Engineer: The target is nitrile hydratase subunit beta from Rhizobiaceae, part of an enzyme that turns nitriles into amides. The site is a chemical puzzle: a mostly greasy helical surface, with charged and polar residues around it. A binder has to cover the grease without leaving those polar groups unanswered. Here are the two sequences.

Target: MNTANLQLEGLIMAVAAISDTLVAKGVVTHQEIAAALGQAERAVDRDNDHELSDSNRAATLFPIRVLLLANEAAQRGKTFTFSDYAELVGKLT

Starting binder, 66 residues: SEEESSSETKKTIYAVIPRLSVIAAHLKKILKKLDEDDGDNGEAKQQAKSFLQVVLALLKVVKKKS

In silico complex, binder last:
């Protein structure tokens, strides 16, 4: 049963849409979004309480990297599917 | 103009804050359910934990703009 995974996909794409709206309305810039996501990425790296396996690290970084890609696409006026972003994250890691 | 842009900015902020808050609350519920399950939920837990931190960080940024 993959209900949690489907909910996570939907919520990630909802946040991407909200992020695009915030930029379109001038609340934040694409650069501010990238900076906030970069801080989240570095916070993952600072968590020294756990020796993360490659798969656990990839899972932790996955939503951050999907949202970074969605933000980059939005800078070019494009929106892709979740599957497209997930594929790119896997290819670039 | 700055005044009209500032009004639209505030309107957008006020609409987005509750939506991000609801998403954060939903993520906390997902994490609670994943903690209650005895199955192998490690990947979903790690993704949900990381994503919750992203949502909270974005919420902080948006609140700072208000």
């Amino acid at each position: 049963m993959n209900t949690a995974n489907l909910q996570l996909e939907g919520l990630i794409m909802a946040v991407a849409a909200i992020s695009d709206t915030l930029v379109a309305k001038g609340v934040v810039t694409h650069q501010e979004i990238a900076a906030a996501l970069g801080q989240a990425e570095r916070a993952v790296d600072r968590d020294n309480d756990h020796e993360l396996s490659d798969s656990n690290r990839a899972a932790t970084l996955f939503p951050i990297r999907v949202l970074l890609l969605a933000n980059e696409a939005a800078q070019r006026g494009k929106t892709f599917t979740f599957s497209d972003y997930a594929e790119l994250v896997g290819k670039l890691t | 103009s700055e005044e009209e842009s500032s009004s639209e900015t505030k309107k957008t902020i006020y609409a987005v804050i509750p939506r991000l808050s609801v998403i954060a609350a939903h993520l906390k519920k997902i994490l609670k359910k994943l903690d209650e399950d005895d199955g192998d939920n490690g990947e979903a837990k790690q993704q949900a934990k990381s994503f919750l931190q992203v949502v909270l960080a974005l919420l902080k940024v948006v609140k700072k703009k208000s």

What does the starting design do here?

Analyst: One caution first: every structure and every verdict here is computed, and no experiment stands behind any of it. In the model, two binder helices lie on the target. Binder F51, on helix 2, sits among target L8, L11, I12, V15, P63 and L67. On helix 1, binder V16 covers target I18 and L22, and I23 covers L11 and V15. At the polar edge, binder K65 forms a salt bridge with target E32, and binder S50 hydrogen-bonds to the backbone of target T60.

Engineer: The first design has four replacements: I to L at position 30, E to M at 43, V to I at 61 and K to H at 65. How does it fare?

Analyst: It comes out far behind in the prediction, so the starting design remains the current lead. Before the change, I30 touches target Q7, E43 lies against A59, V61 only grazes V28, and K65 covers V27 and V28 while pairing with E32. Afterwards the model settles on no reliable placement, so the new contacts can't be read. One likely factor is that histidine carries a positive charge less dependably than lysine, which matters opposite E32. The four changes can't be separated, though.

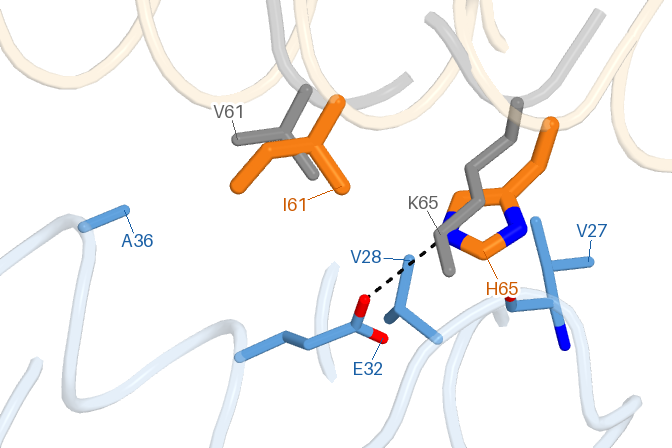
Close-up of K to H at position 65 and V to I at position 61, with the old side chains in gray, the new ones in orange and target residues V27, V28, E32 and A36 in blue. The close-ups each come from a single predicted structure, whose polar contacts are dashed; the discussion ignores those that don't recur across predictions.

Engineer: Next, from the same lead: T to L at position 9, V to F at 16, E to I at 43 and K to W at 65.

Analyst: This group is predicted to be severely damaging, and the lead stays put. T9 rests on target V27, V16 on I18 and L22, and E43 on A59, while K65 holds its salt bridge with E32. The model again gives no trustworthy pose. Tryptophan is neutral and can't pair with E32, which may contribute, but no single replacement can be blamed.

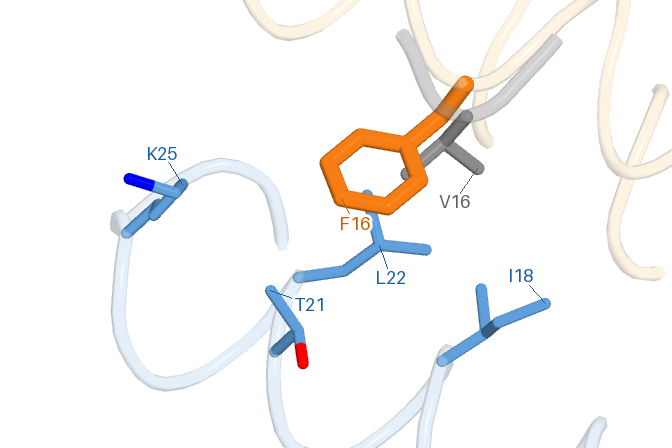
Close-up of V to F at position 16, with target residues I18, T21, L22 and K25.

Engineer: Now R to Q at position 19, L to S at 27, L to N at 34 and E to D at 43.

Analyst: Together they are expected to enhance affinity, and this design becomes the current lead. The contacts don't obviously foretell that. Q19 still only brushes target I18, and N34 only brushes A4, much as before. S27 has a lighter touch on L11 than leucine had, and D43 a lighter one on A59. Elsewhere, binder I30 now reaches L8, N41 hydrogen-bonds to N2 and S50 adds I64, while Q47 loses A59. Those gains may outweigh the losses, but the credit belongs to the group.

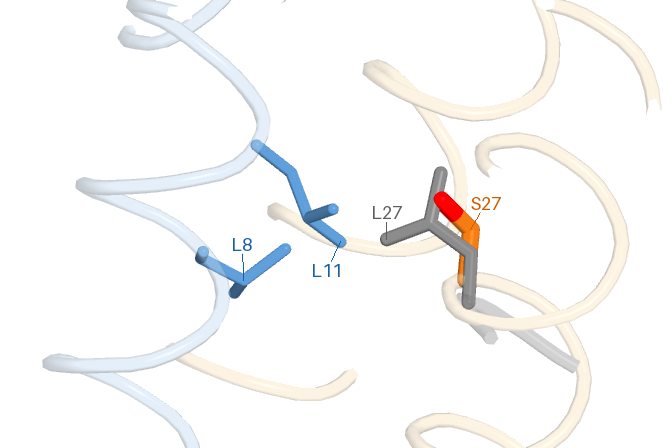
Close-up of L to S at position 27, with target residues L8 and L11.

Engineer: A single replacement on that lead: A to Q at position 57, on helix 2.

Analyst: It comes out ahead in the prediction and is carried forward. Alanine touches only target A36. Glutamine keeps that contact and adds Q39 and A40, and nearby binder Q53 now meets V44. The longer side chain probably covers more of the surface, and since this change stands alone, the predicted gain is its own.

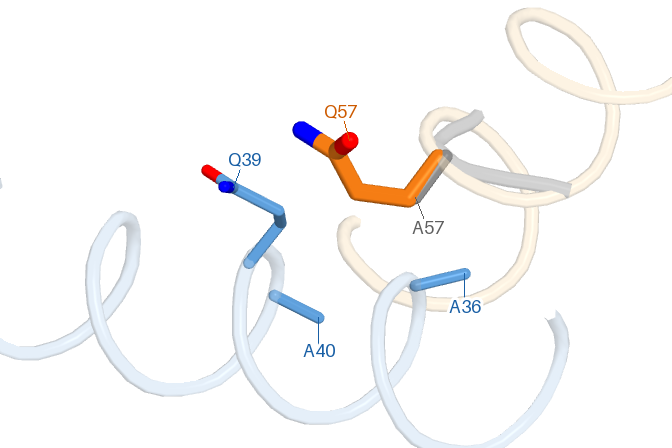
Close-up of A to Q at position 57, with target residues A36, Q39 and A40.

Engineer: Then T to M at position 9, Q to M at 46, S to D at 50 and L to F at 58.

Analyst: Affinity is expected to fall sharply, so the lead is unchanged. In the lead, T9 lies on target V27 and Q46 on T60. S50 hydrogen-bonds to the backbone of T60 and also touches I64, and L58 has only light contacts, including V15 and I33. None of the replacements gets a dependable pose. Aspartate brings a negative charge close to greasy I64, a plausible part of the trouble, but the group hides each member's share.

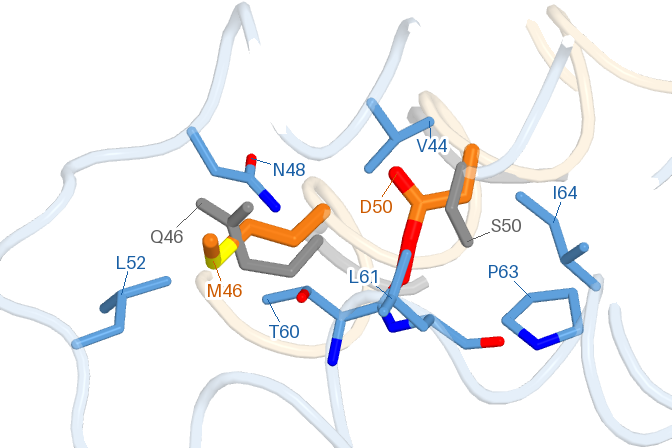
Close-up of S to D at position 50 and Q to M at position 46, with target residues V44, N48, L52, T60, L61, P63 and I64.

Engineer: What about L to V at position 20, Q to M at 46, A to F at 48 and Q to F at 53?

Analyst: Far behind the lead, according to the prediction, and not kept. L20 covers target I18, Q46 meets T60, A48 just grazes L8, and Q53 lies along A40, A43 and V44. With the replacements, the binding arrangement is no longer resolved. Two phenylalanines are much bulkier than the alanine and glutamine they replace, so crowding is a reasonable guess, though not an isolated cause.

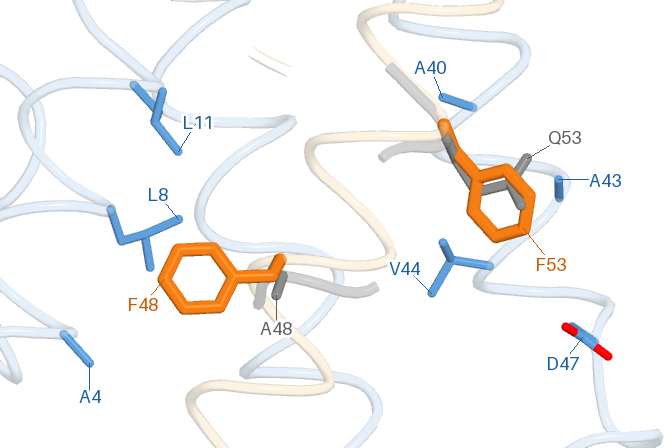
Close-up of Q to F at position 53 and A to F at position 48, with target residues A4, L8, L11, A40, A43, V44 and D47.

Engineer: Two replacements now: V to Q at position 16 and Q to K at 57.

Analyst: The pair is predicted to be highly damaging, and the lead holds. V16 touches target I18 and L22; Q57 touches A36, Q39 and A40. Neither newcomer has a contact that can be trusted. Glutamine is polar and probably suits greasy I18 and L22 poorly, but lysine at 57 could share the blame.

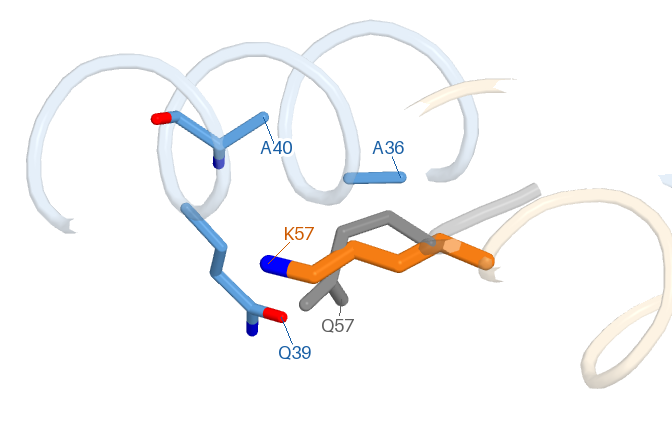
Close-up of Q to K at position 57, with target residues A36, Q39 and A40.

Engineer: And V to G at position 16, by itself?

Analyst: Predicted affinity drops heavily, and the lead stays. This time one replacement carries the whole result. Valine covers I18 and L22 on the target, whereas glycine has no side chain to do so, which likely explains much of the loss. The model finds no firm pose for the variant.

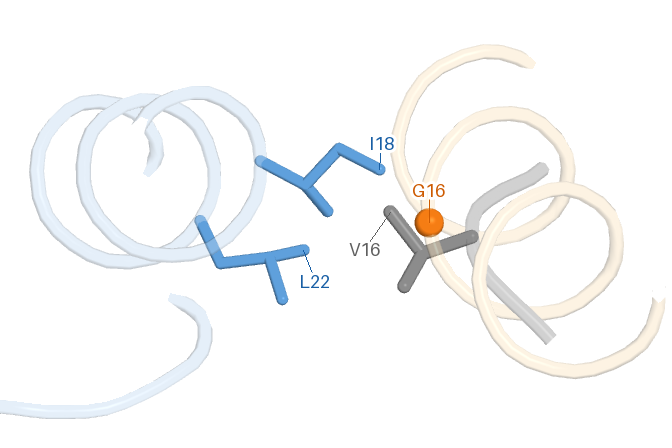
Close-up of V to G at position 16, with target residues I18 and L22.

Engineer: Next come Q to H at position 46 and V to E at 62, both on helix 2.

Analyst: They land well behind in the prediction and are dropped. Q46 sits against target T60, and V62 against L22. Glutamate would set a negative charge beside greasy L22, a poor match on general grounds. The pose is too uncertain to show what either new side chain does, and histidine's part remains unknown.

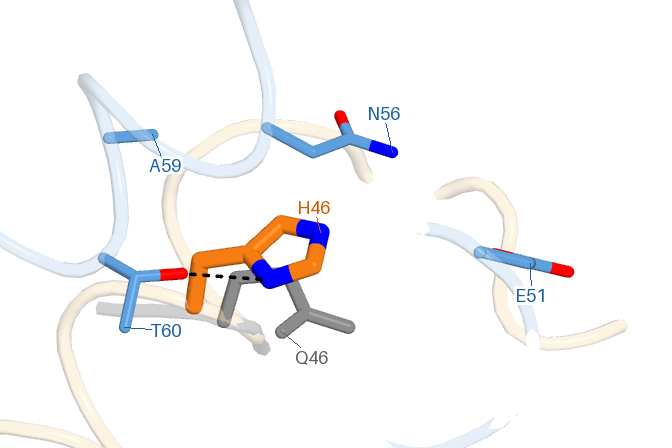
Close-up of Q to H at position 46, with target residues E51, N56, A59 and T60.

Engineer: A small one: V to A at position 61.

Analyst: Small in size, but predicted to be strongly damaging; the lead is kept. Valine makes only slight contact with target V28 and A36, and alanine, being smaller, holds neither steadily. Binder Q53 also loses V44, while K65 picks up V28. These shifts look too modest to account for so large a drop, so the contacts leave it partly unexplained.

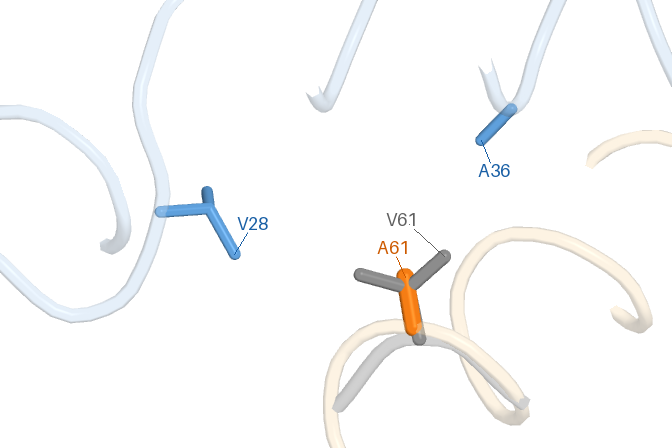
Close-up of V to A at position 61, with target residues V28 and A36.

Engineer: Then Q to A at position 19, L to P at 20, F to N at 51 and K to R at 65.

Analyst: This design is expected to reduce affinity greatly, and the lead is untouched. Q19 only skims target I18, which L20 covers more fully. F51 fills the greasy patch from L8 to L67, and K65 pairs with E32. No reliable pose follows the change. Asparagine is polar, so it probably serves that patch badly. Arginine keeps lysine's positive charge, yet in this company its own effect can't be judged.

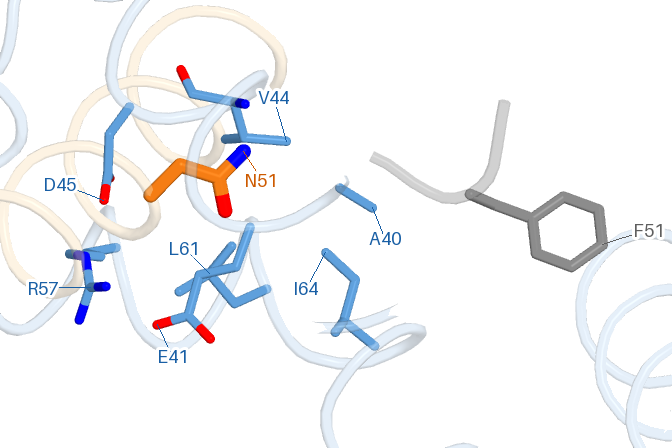
Close-up of F to N at position 51, the variant laid onto the earlier design's pose, with target residues A40, E41, V44, D45, R57, L61 and I64.

Engineer: Now A to D at position 44 and K to Q at 65.

Analyst: The pair falls far behind in the prediction, and neither is retained. Here the new contacts are readable. A44 has only light contact with target A4, N5 and L8, and D44 gains a hydrogen bond to N2. Q65 still touches V27 but loses the salt bridge with E32, as a neutral side chain must. That loss may outweigh the gain at N2, although the two replacements were never separated.

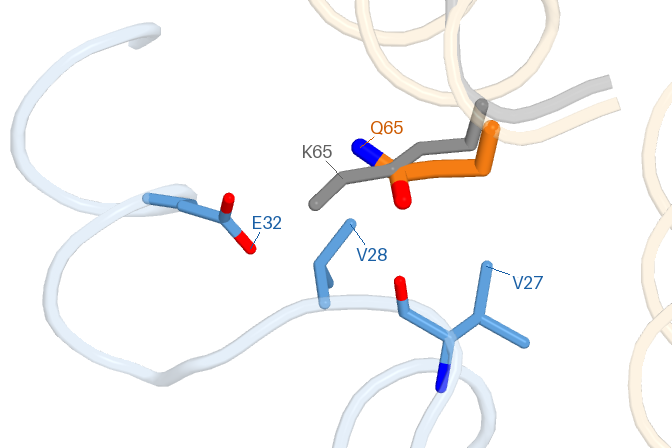
Close-up of K to Q at position 65, with target residues V27, V28 and E32.

Engineer: Two more on helix 2: G to E at position 42 and Q to K at 47.

Analyst: Together they are predicted to be advantageous, and this design is the new current lead. Position 42 has no steady target contact before or after. Q47 touches target F62 and P63; K47 keeps both and adds L8, perhaps because lysine is longer. Elsewhere, binder H26 reaches Q7, K33 reaches A4, and the backbone of D40 hydrogen-bonds to N2. Lysine has the visible contact, but that doesn't prove it earns all the credit.

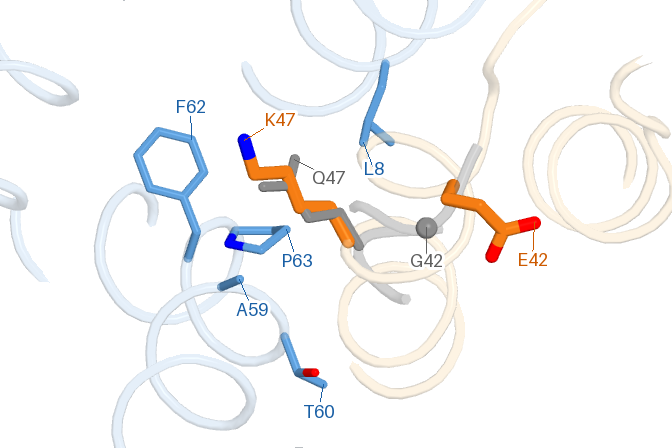
Close-up of Q to K at position 47 and G to E at position 42, with target residues L8, A59, T60, F62 and P63.

Engineer: On this lead, E to A at position 2 and F to L at 51.

Analyst: Predicted to be tolerated: the result is about level, so the lead is not replaced. Position 2 makes no steady contact either way. L51 keeps target L11, I12 and V15 but gives up L8, P63 and L67. Binder I23 gains A14, while A44 loses N5 and Q46 loses its hydrogen bond to the backbone of N56. Leucine is smaller than phenylalanine but still greasy, which may be why so much is forgiven.

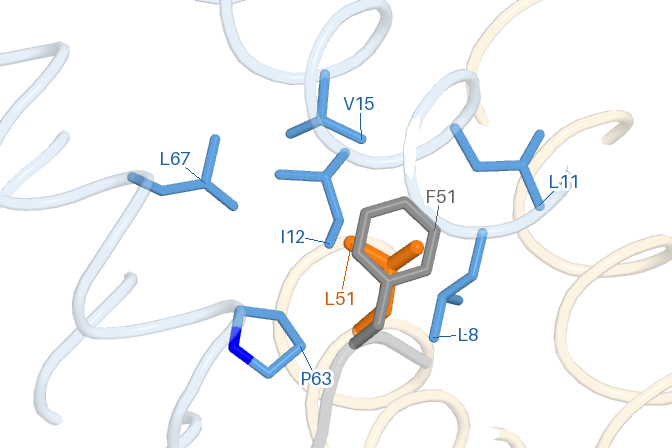
Close-up of F to L at position 51, with target residues L8, L11, I12, V15, P63 and L67.

Engineer: The same F to L at position 51, this time with Q to E at 53?

Analyst: Again there is next to no predicted change, and the lead stands. L51 holds target L11, I12 and P63 here, losing L8, V15 and L67. E53 keeps all of Q53's contacts: A40, A43 and V44. Binder I23 gains A14, but E8 loses its salt bridge with K25, D40 its backbone hydrogen bond to N2, and A44 its contact with N5. Glutamate is close to glutamine in size, which fits the unchanged contacts at 53.

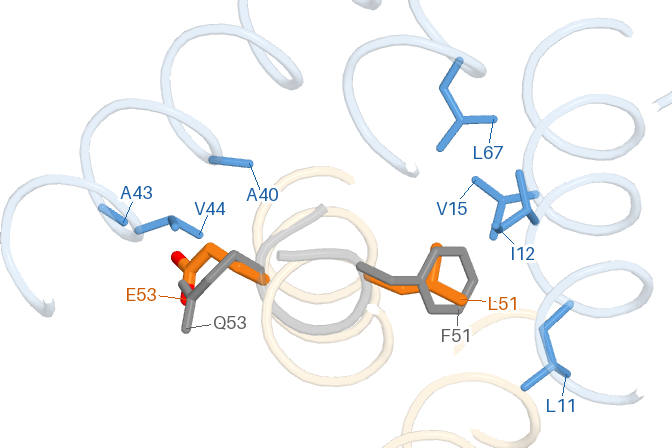
Close-up of F to L at position 51 and Q to E at position 53, with target residues L11, I12, V15, A40, A43, V44 and L67.

Engineer: And E to L at position 8, N to W at 41, Q to E at 46 and F to A at 51?

Analyst: The prediction puts this group far behind, and the lead remains. E8 pairs with target K25, N41 hydrogen-bonds to N2, and Q46 hydrogen-bonds to T60 and to the backbone of N56. F51 covers the central greasy patch. No dependable pose survives the changes. Alanine is probably too small to fill the space that phenylalanine, or even leucine, can cover, but three other replacements came with it.

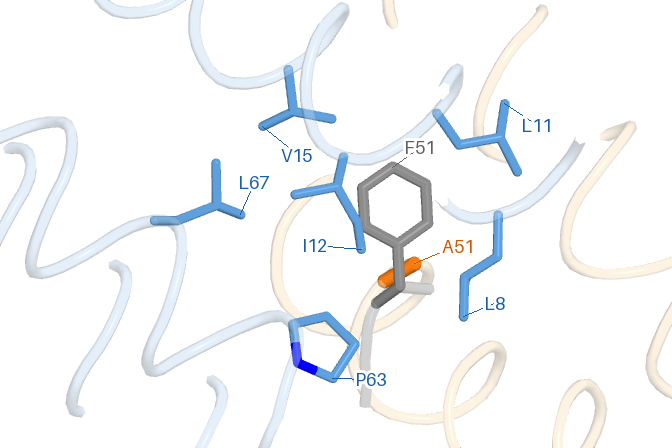
Close-up of F to A at position 51, with target residues L8, L11, I12, V15, P63 and L67.

Engineer: So which design finishes best, and what does this target want from a binder?

Analyst: The best is the lead carrying Q19, S27, N34, E42, D43, K47 and Q57, predicted to be far better than the start.

Final binder: SEEESSSETKKTIYAVIPQLSVIAAHSKKILKKNDEDDGDNEDAKQKAKSFLQVVLQLLKVVKKKS

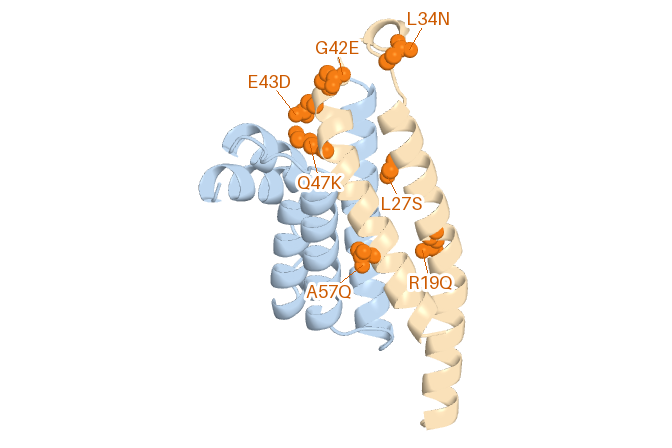
The whole final complex, with the target in pale blue, the binder in pale orange and the side chains that differ from the start as orange spheres.

Analyst: The predictions favor a greasy core with well-placed polar partners. At 51, keep a large greasy side chain: phenylalanine leads and leucine is tolerated, while alanine and asparagine appear only in failing groups. At 16, keep valine over target I18 and L22. Glycine fails alone, and phenylalanine and glutamine fail in company. Valine at 61 also matters, for reasons the contacts don't fully show.

Along helix 2, glutamine at 57 is the one gain pinned to a single replacement. Lysine at 47 looks useful, though it arrived with glutamate at 42. At 53, glutamine or glutamate suits the surface, while phenylalanine appears only in a failing group.

For the polar edge, keep lysine at 65 facing target E32, and glutamine at 46 near T60. Every group that replaces either one fares badly, though neither was tested alone. Serine at 50, hydrogen-bonded to the backbone of T60, deserves the same cautious respect.

What to avoid, then, is emptying the greasy centre, placing polar or charged groups against it, or giving up the positive charge opposite E32. Changing several contact positions at once also makes it hard to learn which one mattered.